Researcher: A tryptophan sits on a strand of our target, a head-tail adaptor protein, in a site it shares with arginines, acidic residues and a polar loop. The binder is a nanobody.

The target sequence: MIISRLNNRITFFSLAPSVNDDGVPIENVRTDEYSCWAEIAKSTNKEFKEVTKETTDFYIRYRQNKLVDQIWKIDFDGRIYEIVQVEEDFLNHDLTKIKGVLVK

The starting nanobody: QVQLVESGGGLVQAGGSLRLSCAASGITVSTNPMAWYRQDPGKQRALVARINKGGSTYYDDSVKGRFTISRDNAKNTVHLQMNSLKPEDTAVYYCNAIDEYTDEDYWGQGTQVTVSS

The predicted pose of the binder on its target:
Amino acid sequence: MIISRLNNRITFFSLAPSVNDDGVPIENVRTDEYSCWAEIAKSTNKEFKEVTKETTDFYIRYRQNKLVDQIWKIDFDGRIYEIVQVEEDFLNHDLTKIKGVLVK
Amino acid sequence: QVQLVESGGGLVQAGGSLRLSCAASGITVSTNPMAWYRQDPGKQRALVARINKGGSTYYDDSVKGRFTISRDNAKNTVHLQMNSLKPEDTAVYYCNAIDEYTDEDYWGQGTQVTVSS
């Protein structure tokens, strides 16, 4: 594992529905699930679909006790990403690759 | 200095229950991932259950519905409630913590659980 390349701090979080005292929907409640160091790389402009979306690749240390749930989101310095793919390294226990789409 | 001290292991008959405790010092259970592992004789440690700072849990398929991981933030303690114990649950159980900032693992000394048929 090359930990020196993992030099950006990210936080995985979940969102839950919330309402105010009158029962009117308000902003979802954010719960931080865990934080870790990551290598961040912009994805290339490879086409996957007709919709043009910039994707970002996050590489984190694989740990079986910190598995990533695809329904979480990533916060990197206030930038919010939806997770679209998680590739856990169950065989070699090296790096987990996470593909995110910036949603602000 | 981080220390994890397990307790609550012992001998129990099949179908019985045990509650394991892990008292932590030097690391905060409410802000760091906590887990229980177990080790069968001659095998590597295997993840049993984990709890993230946000409260999300994971259980190995072999223990789902029987084991519950929880924490007591005021006492800085993590628990494993083990119900409907089976002889195959016999193992040394270890508490594990990861310091989220340094990414270092910490382990307790282990506590023996023996389930007799």

Modeller: Every structure and binding verdict here comes from computation, with nothing measured. Numbering is sequential along each chain, without an antibody scheme. Initially, CDR2 meets the target's strand at Asp32 to Ser35, while CDR3 reaches its Trp37, Arg9, Arg61 and Arg63. Each round edits the parent sequence, the best design so far.

Researcher: We begin with Y58K. The binder's Tyr58, in CDR2, has no stable contact with the target. How would you characterise the effect?

Modeller: Predicted binding suffers. The variant cannot be placed reliably, and the contacts don't explain the loss.

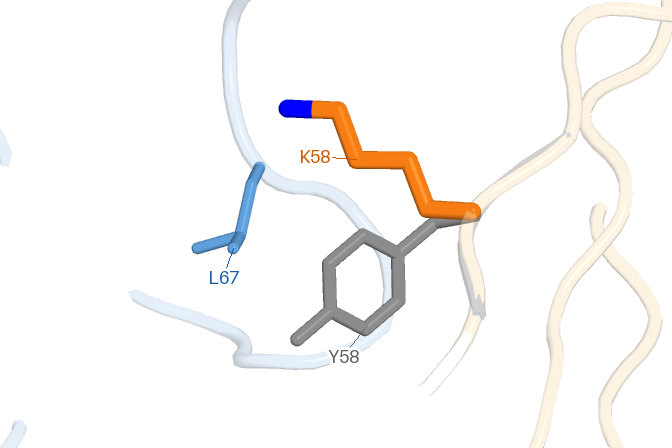
Y58K is overlaid on the parent's pose near target Leu67, with the old side chain gray, the new one orange and target residues blue. Throughout, dashed lines are the polar contacts of just the one model drawn; the discussion ignores those that don't recur across predictions.

Researcher: Suppose we swap in R50Y+Y101R. Arg50 in CDR2 lies against target Asn65, while Tyr101 in CDR3 rests on target Trp37 and hydrogen-bonds to it through its own backbone. An upgrade?

Modeller: No, a large predicted downgrade, with no dependable pose. A new arginine may be unwelcome near the target's arginines, but the two edits can't be separated.

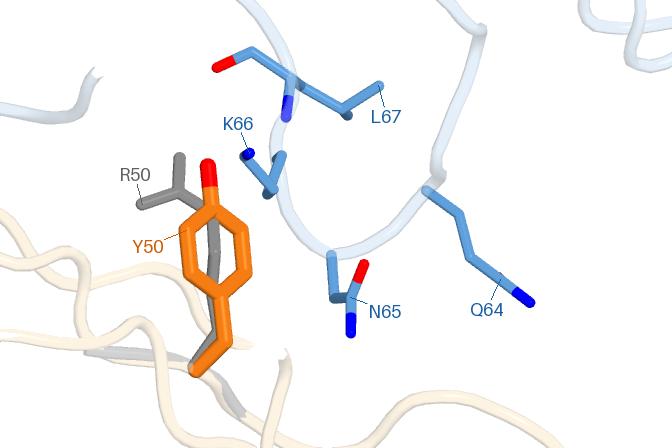
R50Y is overlaid on the parent's pose beside target Gln64, Asn65, Lys66 and Leu67.

Researcher: Ile98 in CDR3 nestles against the target's Arg63, Asn65 and Lys66. Does I98R make a better or a worse binder?

Modeller: A much worse one in the prediction, and its placement is uncertain. A long cation probably fits poorly between an arginine and a lysine, whose hydrocarbon stems suit isoleucine.

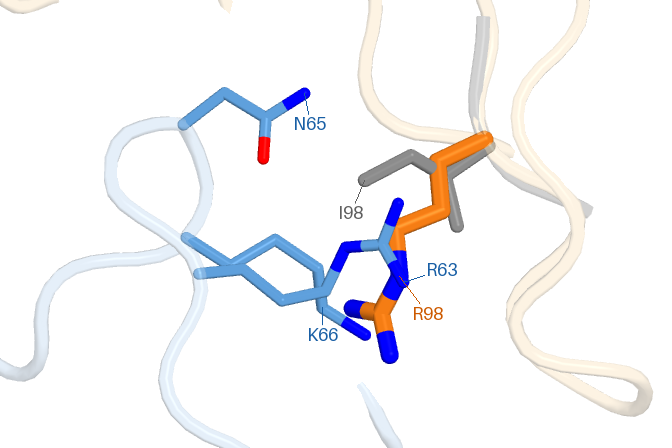
I98R is overlaid on the parent's pose among target Arg63, Asn65 and Lys66.

Researcher: Does A35L+Y101F improve complementarity? The binder's Ala35, in CDR1, only grazes target Asn65, and Tyr101 is the residue on target Trp37.

Modeller: No, modelled binding worsens sharply, and no clear pose emerges. Leucine might crowd the space alanine occupies, though the loss of the tyrosine hydroxyl isn't cleared either.

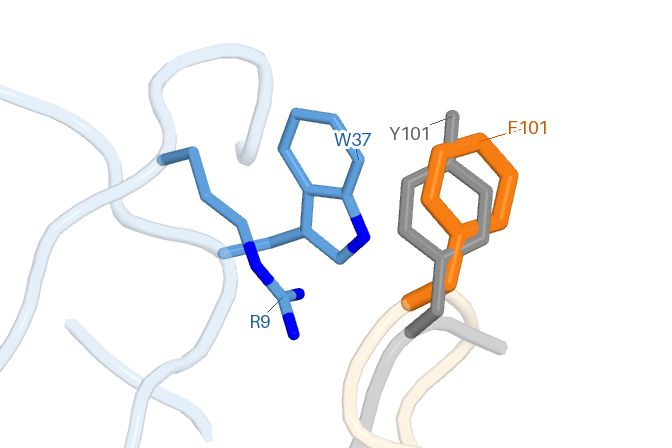
Y101F is shown with target Arg9 and Trp37.

Researcher: Next is E100Q+D105L, both in CDR3. Glu100 lies along target Tyr34 and Ser35, bonds to the Ser35 backbone, and uses its own backbone to bond to target Arg9. Asp105 forms a salt bridge with target Arg63. Does the pair damage the interface?

Modeller: Yes, binding is expected to suffer badly, and the pose is unresolved. Removing two negative charges facing a basic surface is a plausible cause, without singling out either.

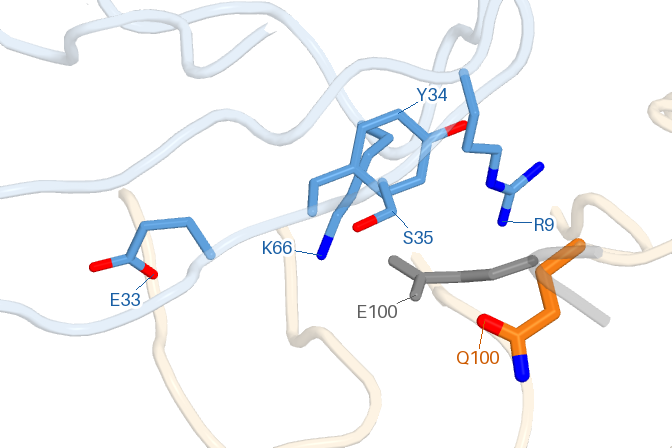
E100Q is shown with target Arg9, Glu33, Tyr34, Ser35 and Lys66.

Researcher: Rank E100S, which changes only that glutamate on the target's strand, against the parent sequence.

Modeller: The parent is predicted to bind far more strongly, and the variant has no trustworthy placement. Serine probably lacks both the reach to target Ser35 and the charge that complements Arg9.

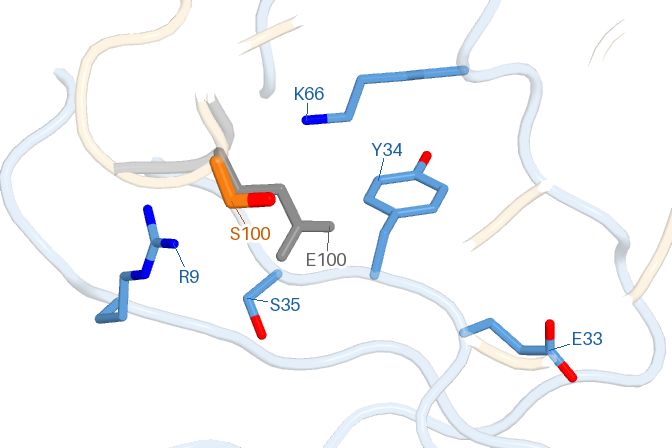
E100S is overlaid on the parent's pose near target Arg9, Glu33, Tyr34, Ser35 and Lys66.

Researcher: Characterise R50Y+G54V. Arg50 touches target Asn65, and Gly54, also in CDR2, shares a backbone-to-backbone hydrogen bond with target Asp32.

Modeller: Predicted binding suffers heavily, with no settled pose. Branched valine could distort the backbone pairing, but Arg50 changes too.

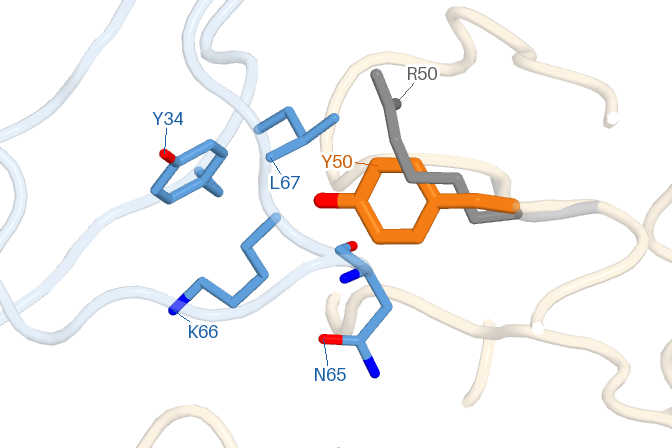
R50Y is overlaid on the parent's pose near target Tyr34, Asn65, Lys66 and Leu67.

Researcher: Suppose G54N alone replaces the glycine paired with target Asp32. Is that an upgrade?

Modeller: No, a steep computed downgrade, again without a reliable pose. Asparagine often substitutes for glycine in turns, so the trouble may be room for a side chain.

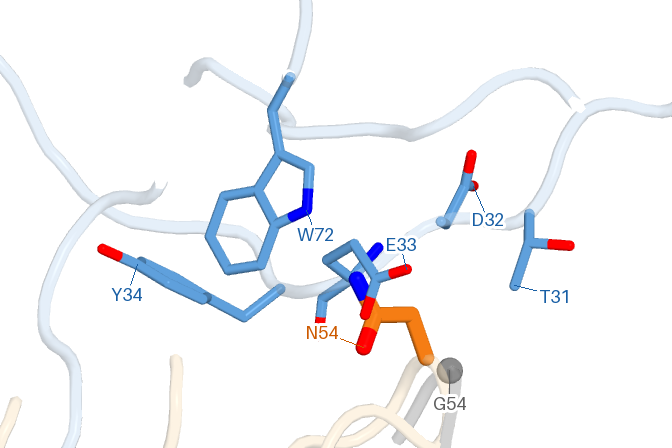
G54N is overlaid on the parent's pose near target Thr31, Asp32, Glu33, Tyr34 and Trp72.

Researcher: G54K puts a positive charge at that same contact, beside the target's Asp32 and Glu33. Better binder or worse?

Modeller: Far worse, by prediction, and it can't be positioned with confidence. Opposite charge is evidently not enough. All three replacements are consistent with this turn needing glycine's small size or backbone freedom.

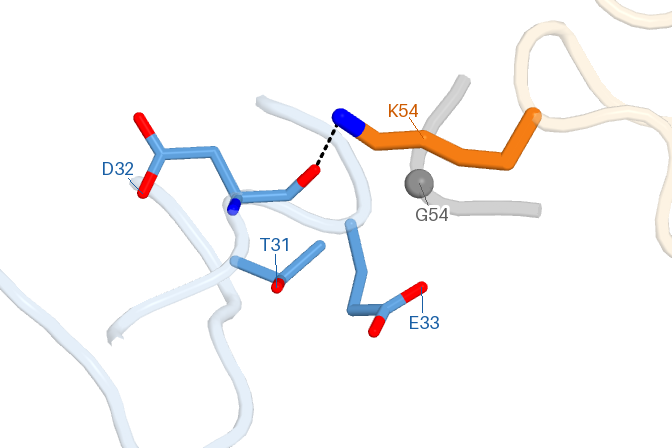
G54K is shown with target Thr31, Asp32 and Glu33.

Researcher: Does Y101L improve complementarity where Tyr101 rests on target Trp37 and bonds to it through the backbone?

Modeller: Yes, predicted binding improves greatly, and this becomes the parent sequence. Leu101 keeps the backbone bond, though it doesn't pack against the tryptophan in this model. The binder's Pro33 moves from target Lys66 to Tyr34 and Leu67, and its Arg50 bonds to the Lys66 backbone. Binder Leu47 loses target Gln64, and binder Ser56 loses its bond to target Glu33. A smaller side chain may let the whole nanobody seat differently.

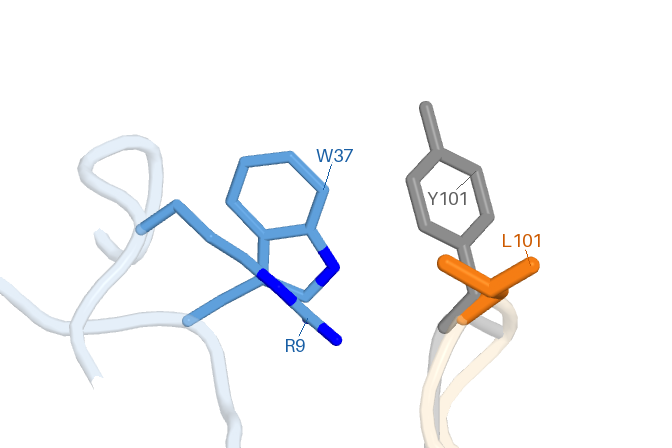
Y101L is shown with target Arg9 and Trp37.

Researcher: Does N52W+D103E damage the interface? Asn52 in CDR2 touches target Glu33. Asp103 in CDR3 holds target Arg61 and Arg63 through salt bridges and backbone hydrogen bonds.

Modeller: No, it likely benefits binding, a clear predicted gain, and both edits carry forward. Trp52 spreads across the target's Glu33, Lys66, Leu67 and Trp72, and bonds to the Leu67 backbone. Glu103 gives up the salt bridges but keeps the backbone bonds, and now lies against target Trp37 and bonds to its backbone. The binder's Gly54 and Ser56 gain bonds to target Glu33, while Arg50 loses its bond to target Lys66. The broad indole and the longer acid could each contribute.

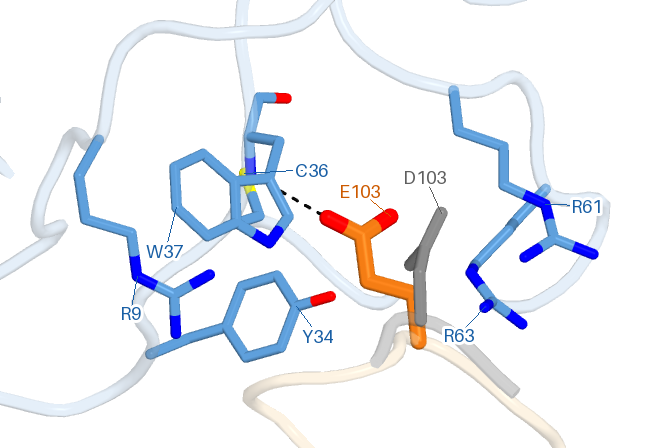
D103E is shown with target Arg9, Tyr34, Cys36, Trp37, Arg61 and Arg63.

Researcher: Rank D105G against that new parent, where Asp105 pairs with target Arg63.

Modeller: They look equivalent in predicted binding, so the parent stays. Gly105 makes no lasting contact, and a salt bridge the parent has between binder Glu100 and target Arg9 also disappears. The Asp105 bridge seems dispensable, perhaps because exposed ion pairs add little in water.

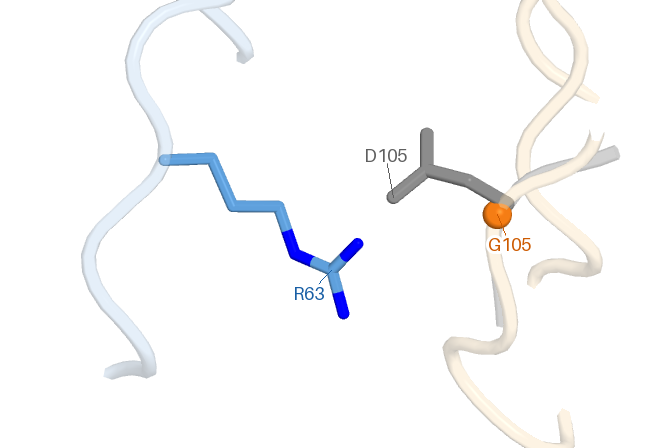
D105G is shown with target Arg63.

Researcher: Characterise K53S. Lys53 in CDR2 lies against the target's Asp32 and Glu33.

Modeller: Predicted binding suffers severely, and the pose becomes indeterminate. Serine probably gives up both lysine's long contact surface and its general attraction to this acidic stretch.

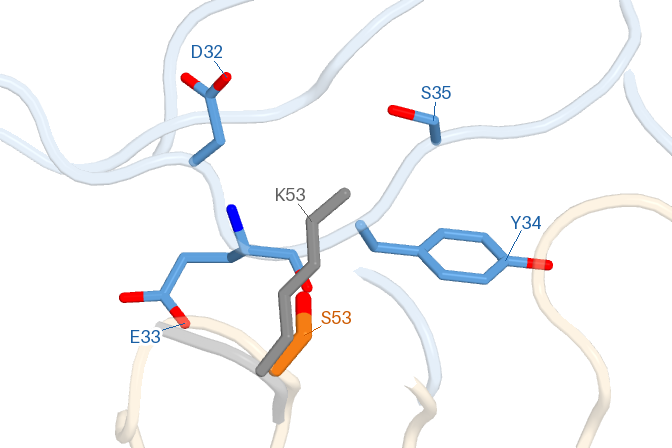
K53S is overlaid on the parent's pose beside target Asp32, Glu33, Tyr34 and Ser35.

Researcher: Suppose we swap in W52S+E103D. Trp52 covers the target's Glu33, Lys66, Leu67 and Trp72, while Glu103 engages its Trp37, Arg61 and Arg63. An upgrade?

Modeller: No, a major predicted downgrade. Ser52 bonds to target Glu33 and touches Tyr34, but abandons the other three residues. Asp103 recovers both salt bridges and leaves Trp37. The binder's Pro33 and Arg50 also slip off target Leu67. Those bridges apparently can't replace the lost packing, though neither edit is isolated.

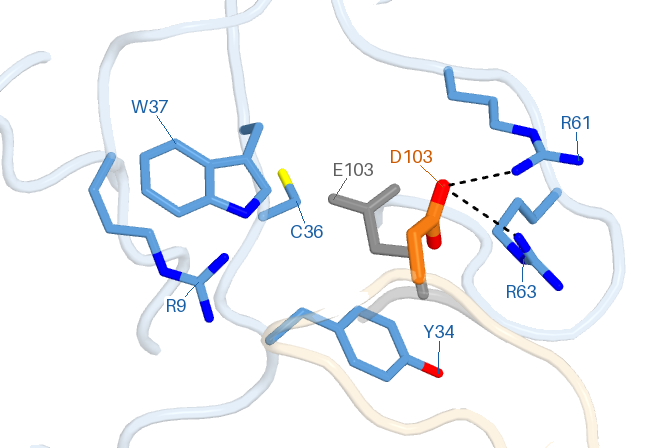
E103D is shown with target Arg9, Tyr34, Cys36, Trp37, Arg61 and Arg63.

Researcher: Does W52V+Y58D give a better or a worse binder? Trp52 spans that same patch, and Tyr58 now leans on target Lys66.

Modeller: A far worse one, as modelled, with no credible pose. Valine is hydrophobic but probably too short to span the patch, and an aspartate near the lysine brings no rescue. Either lost ring could matter.

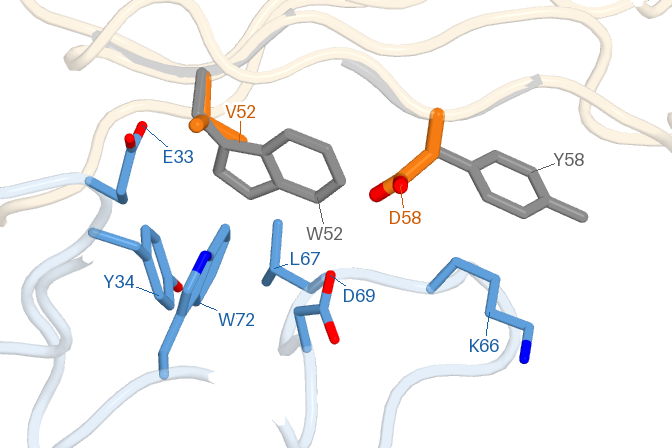
W52V+Y58D is overlaid on the parent's pose near target Glu33, Tyr34, Lys66, Leu67, Asp69 and Trp72.

Researcher: Does P33Y+E100G improve complementarity? Pro33 in CDR1 sits against target Tyr34 and Leu67. Glu100 runs along target Tyr34 and Ser35 and pairs with Arg9.

Modeller: No, computed binding worsens markedly, leaving the placement unclear. Losing the glutamate could suffice, judging from E100S, so this says little about tyrosine at position 33.

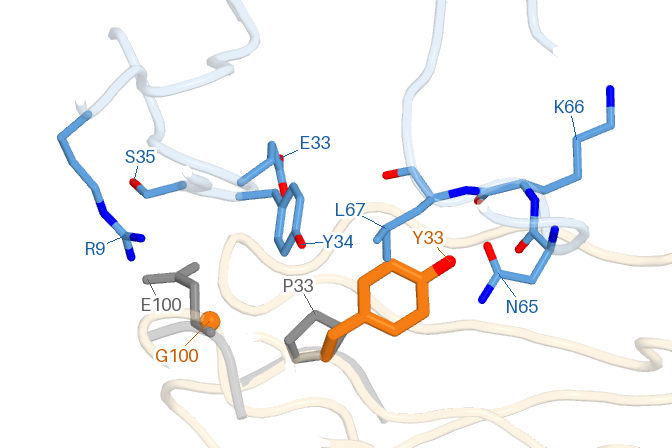
P33Y+E100G is overlaid on the parent's pose near target Arg9, Glu33, Tyr34, Ser35, Asn65, Lys66 and Leu67.

Researcher: Does R50Y alone damage the interface? Arg50 now bonds to the backbone of target Asn65 and touches Leu67.

Modeller: Yes, predicted binding clearly suffers, and the parent stays. Tyr50 keeps the Leu67 contact but loses the hydrogen bond, and the binder's Leu47 and Tyr58 both leave target Lys66. Binder Lys53 gains a backbone bond with target Glu33, which doesn't compensate. Arginine's flexible reach probably suits this loop better than a rigid ring.

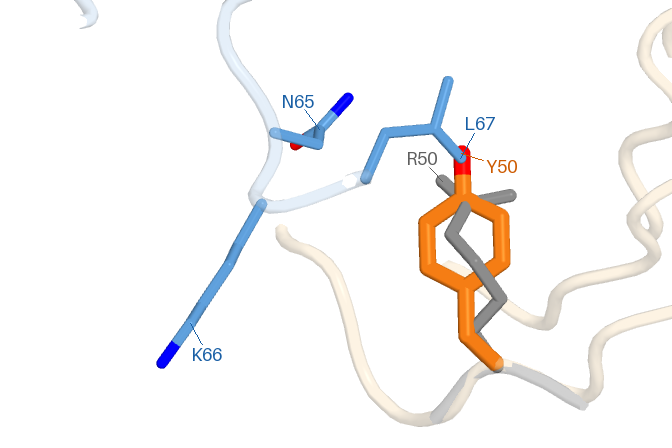
R50Y is shown with target Asn65, Lys66 and Leu67.

Researcher: Which design comes out best, and what does this target want?

Modeller: The best carries N52W+Y101L+D103E. It is predicted to bind far better than the start, with moderate confidence in the modelled interface.

Its sequence: QVQLVESGGGLVQAGGSLRLSCAASGITVSTNPMAWYRQDPGKQRALVARIWKGGSTYYDDSVKGRFTISRDNAKNTVHLQMNSLKPEDTAVYYCNAIDELTEEDYWGQGTQVTVSS

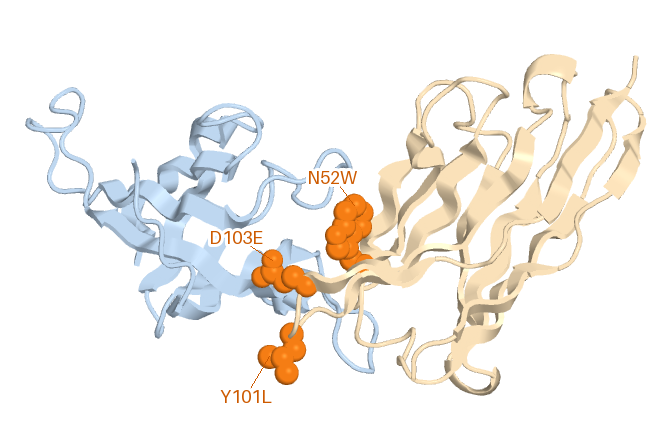
The final complex shows the target in pale blue and the binder in pale orange, with side chains that differ from the start as orange spheres.

Modeller: In CDR2, the predictions favor glycine at 54 and lysine at 53 against the target's acidic strand, and arginine at 50 beside its Asn65 and Leu67. In CDR3, they favor isoleucine at 98 against target Arg63, glutamate at 100 near Arg9 and Ser35, and leucine at 101 beside Trp37. They also favor tryptophan at 52, covering target Leu67 and Trp72, together with glutamate at 103, reaching Trp37, though only as a pair. Asp105 appears optional.

They argue against adding a side chain at 54, shortening 53 or 100, and placing a positive charge at 58 or 98. Salt bridges alone are a poor guide here, since the favored design trades two of them for broader packing and more backbone hydrogen bonds.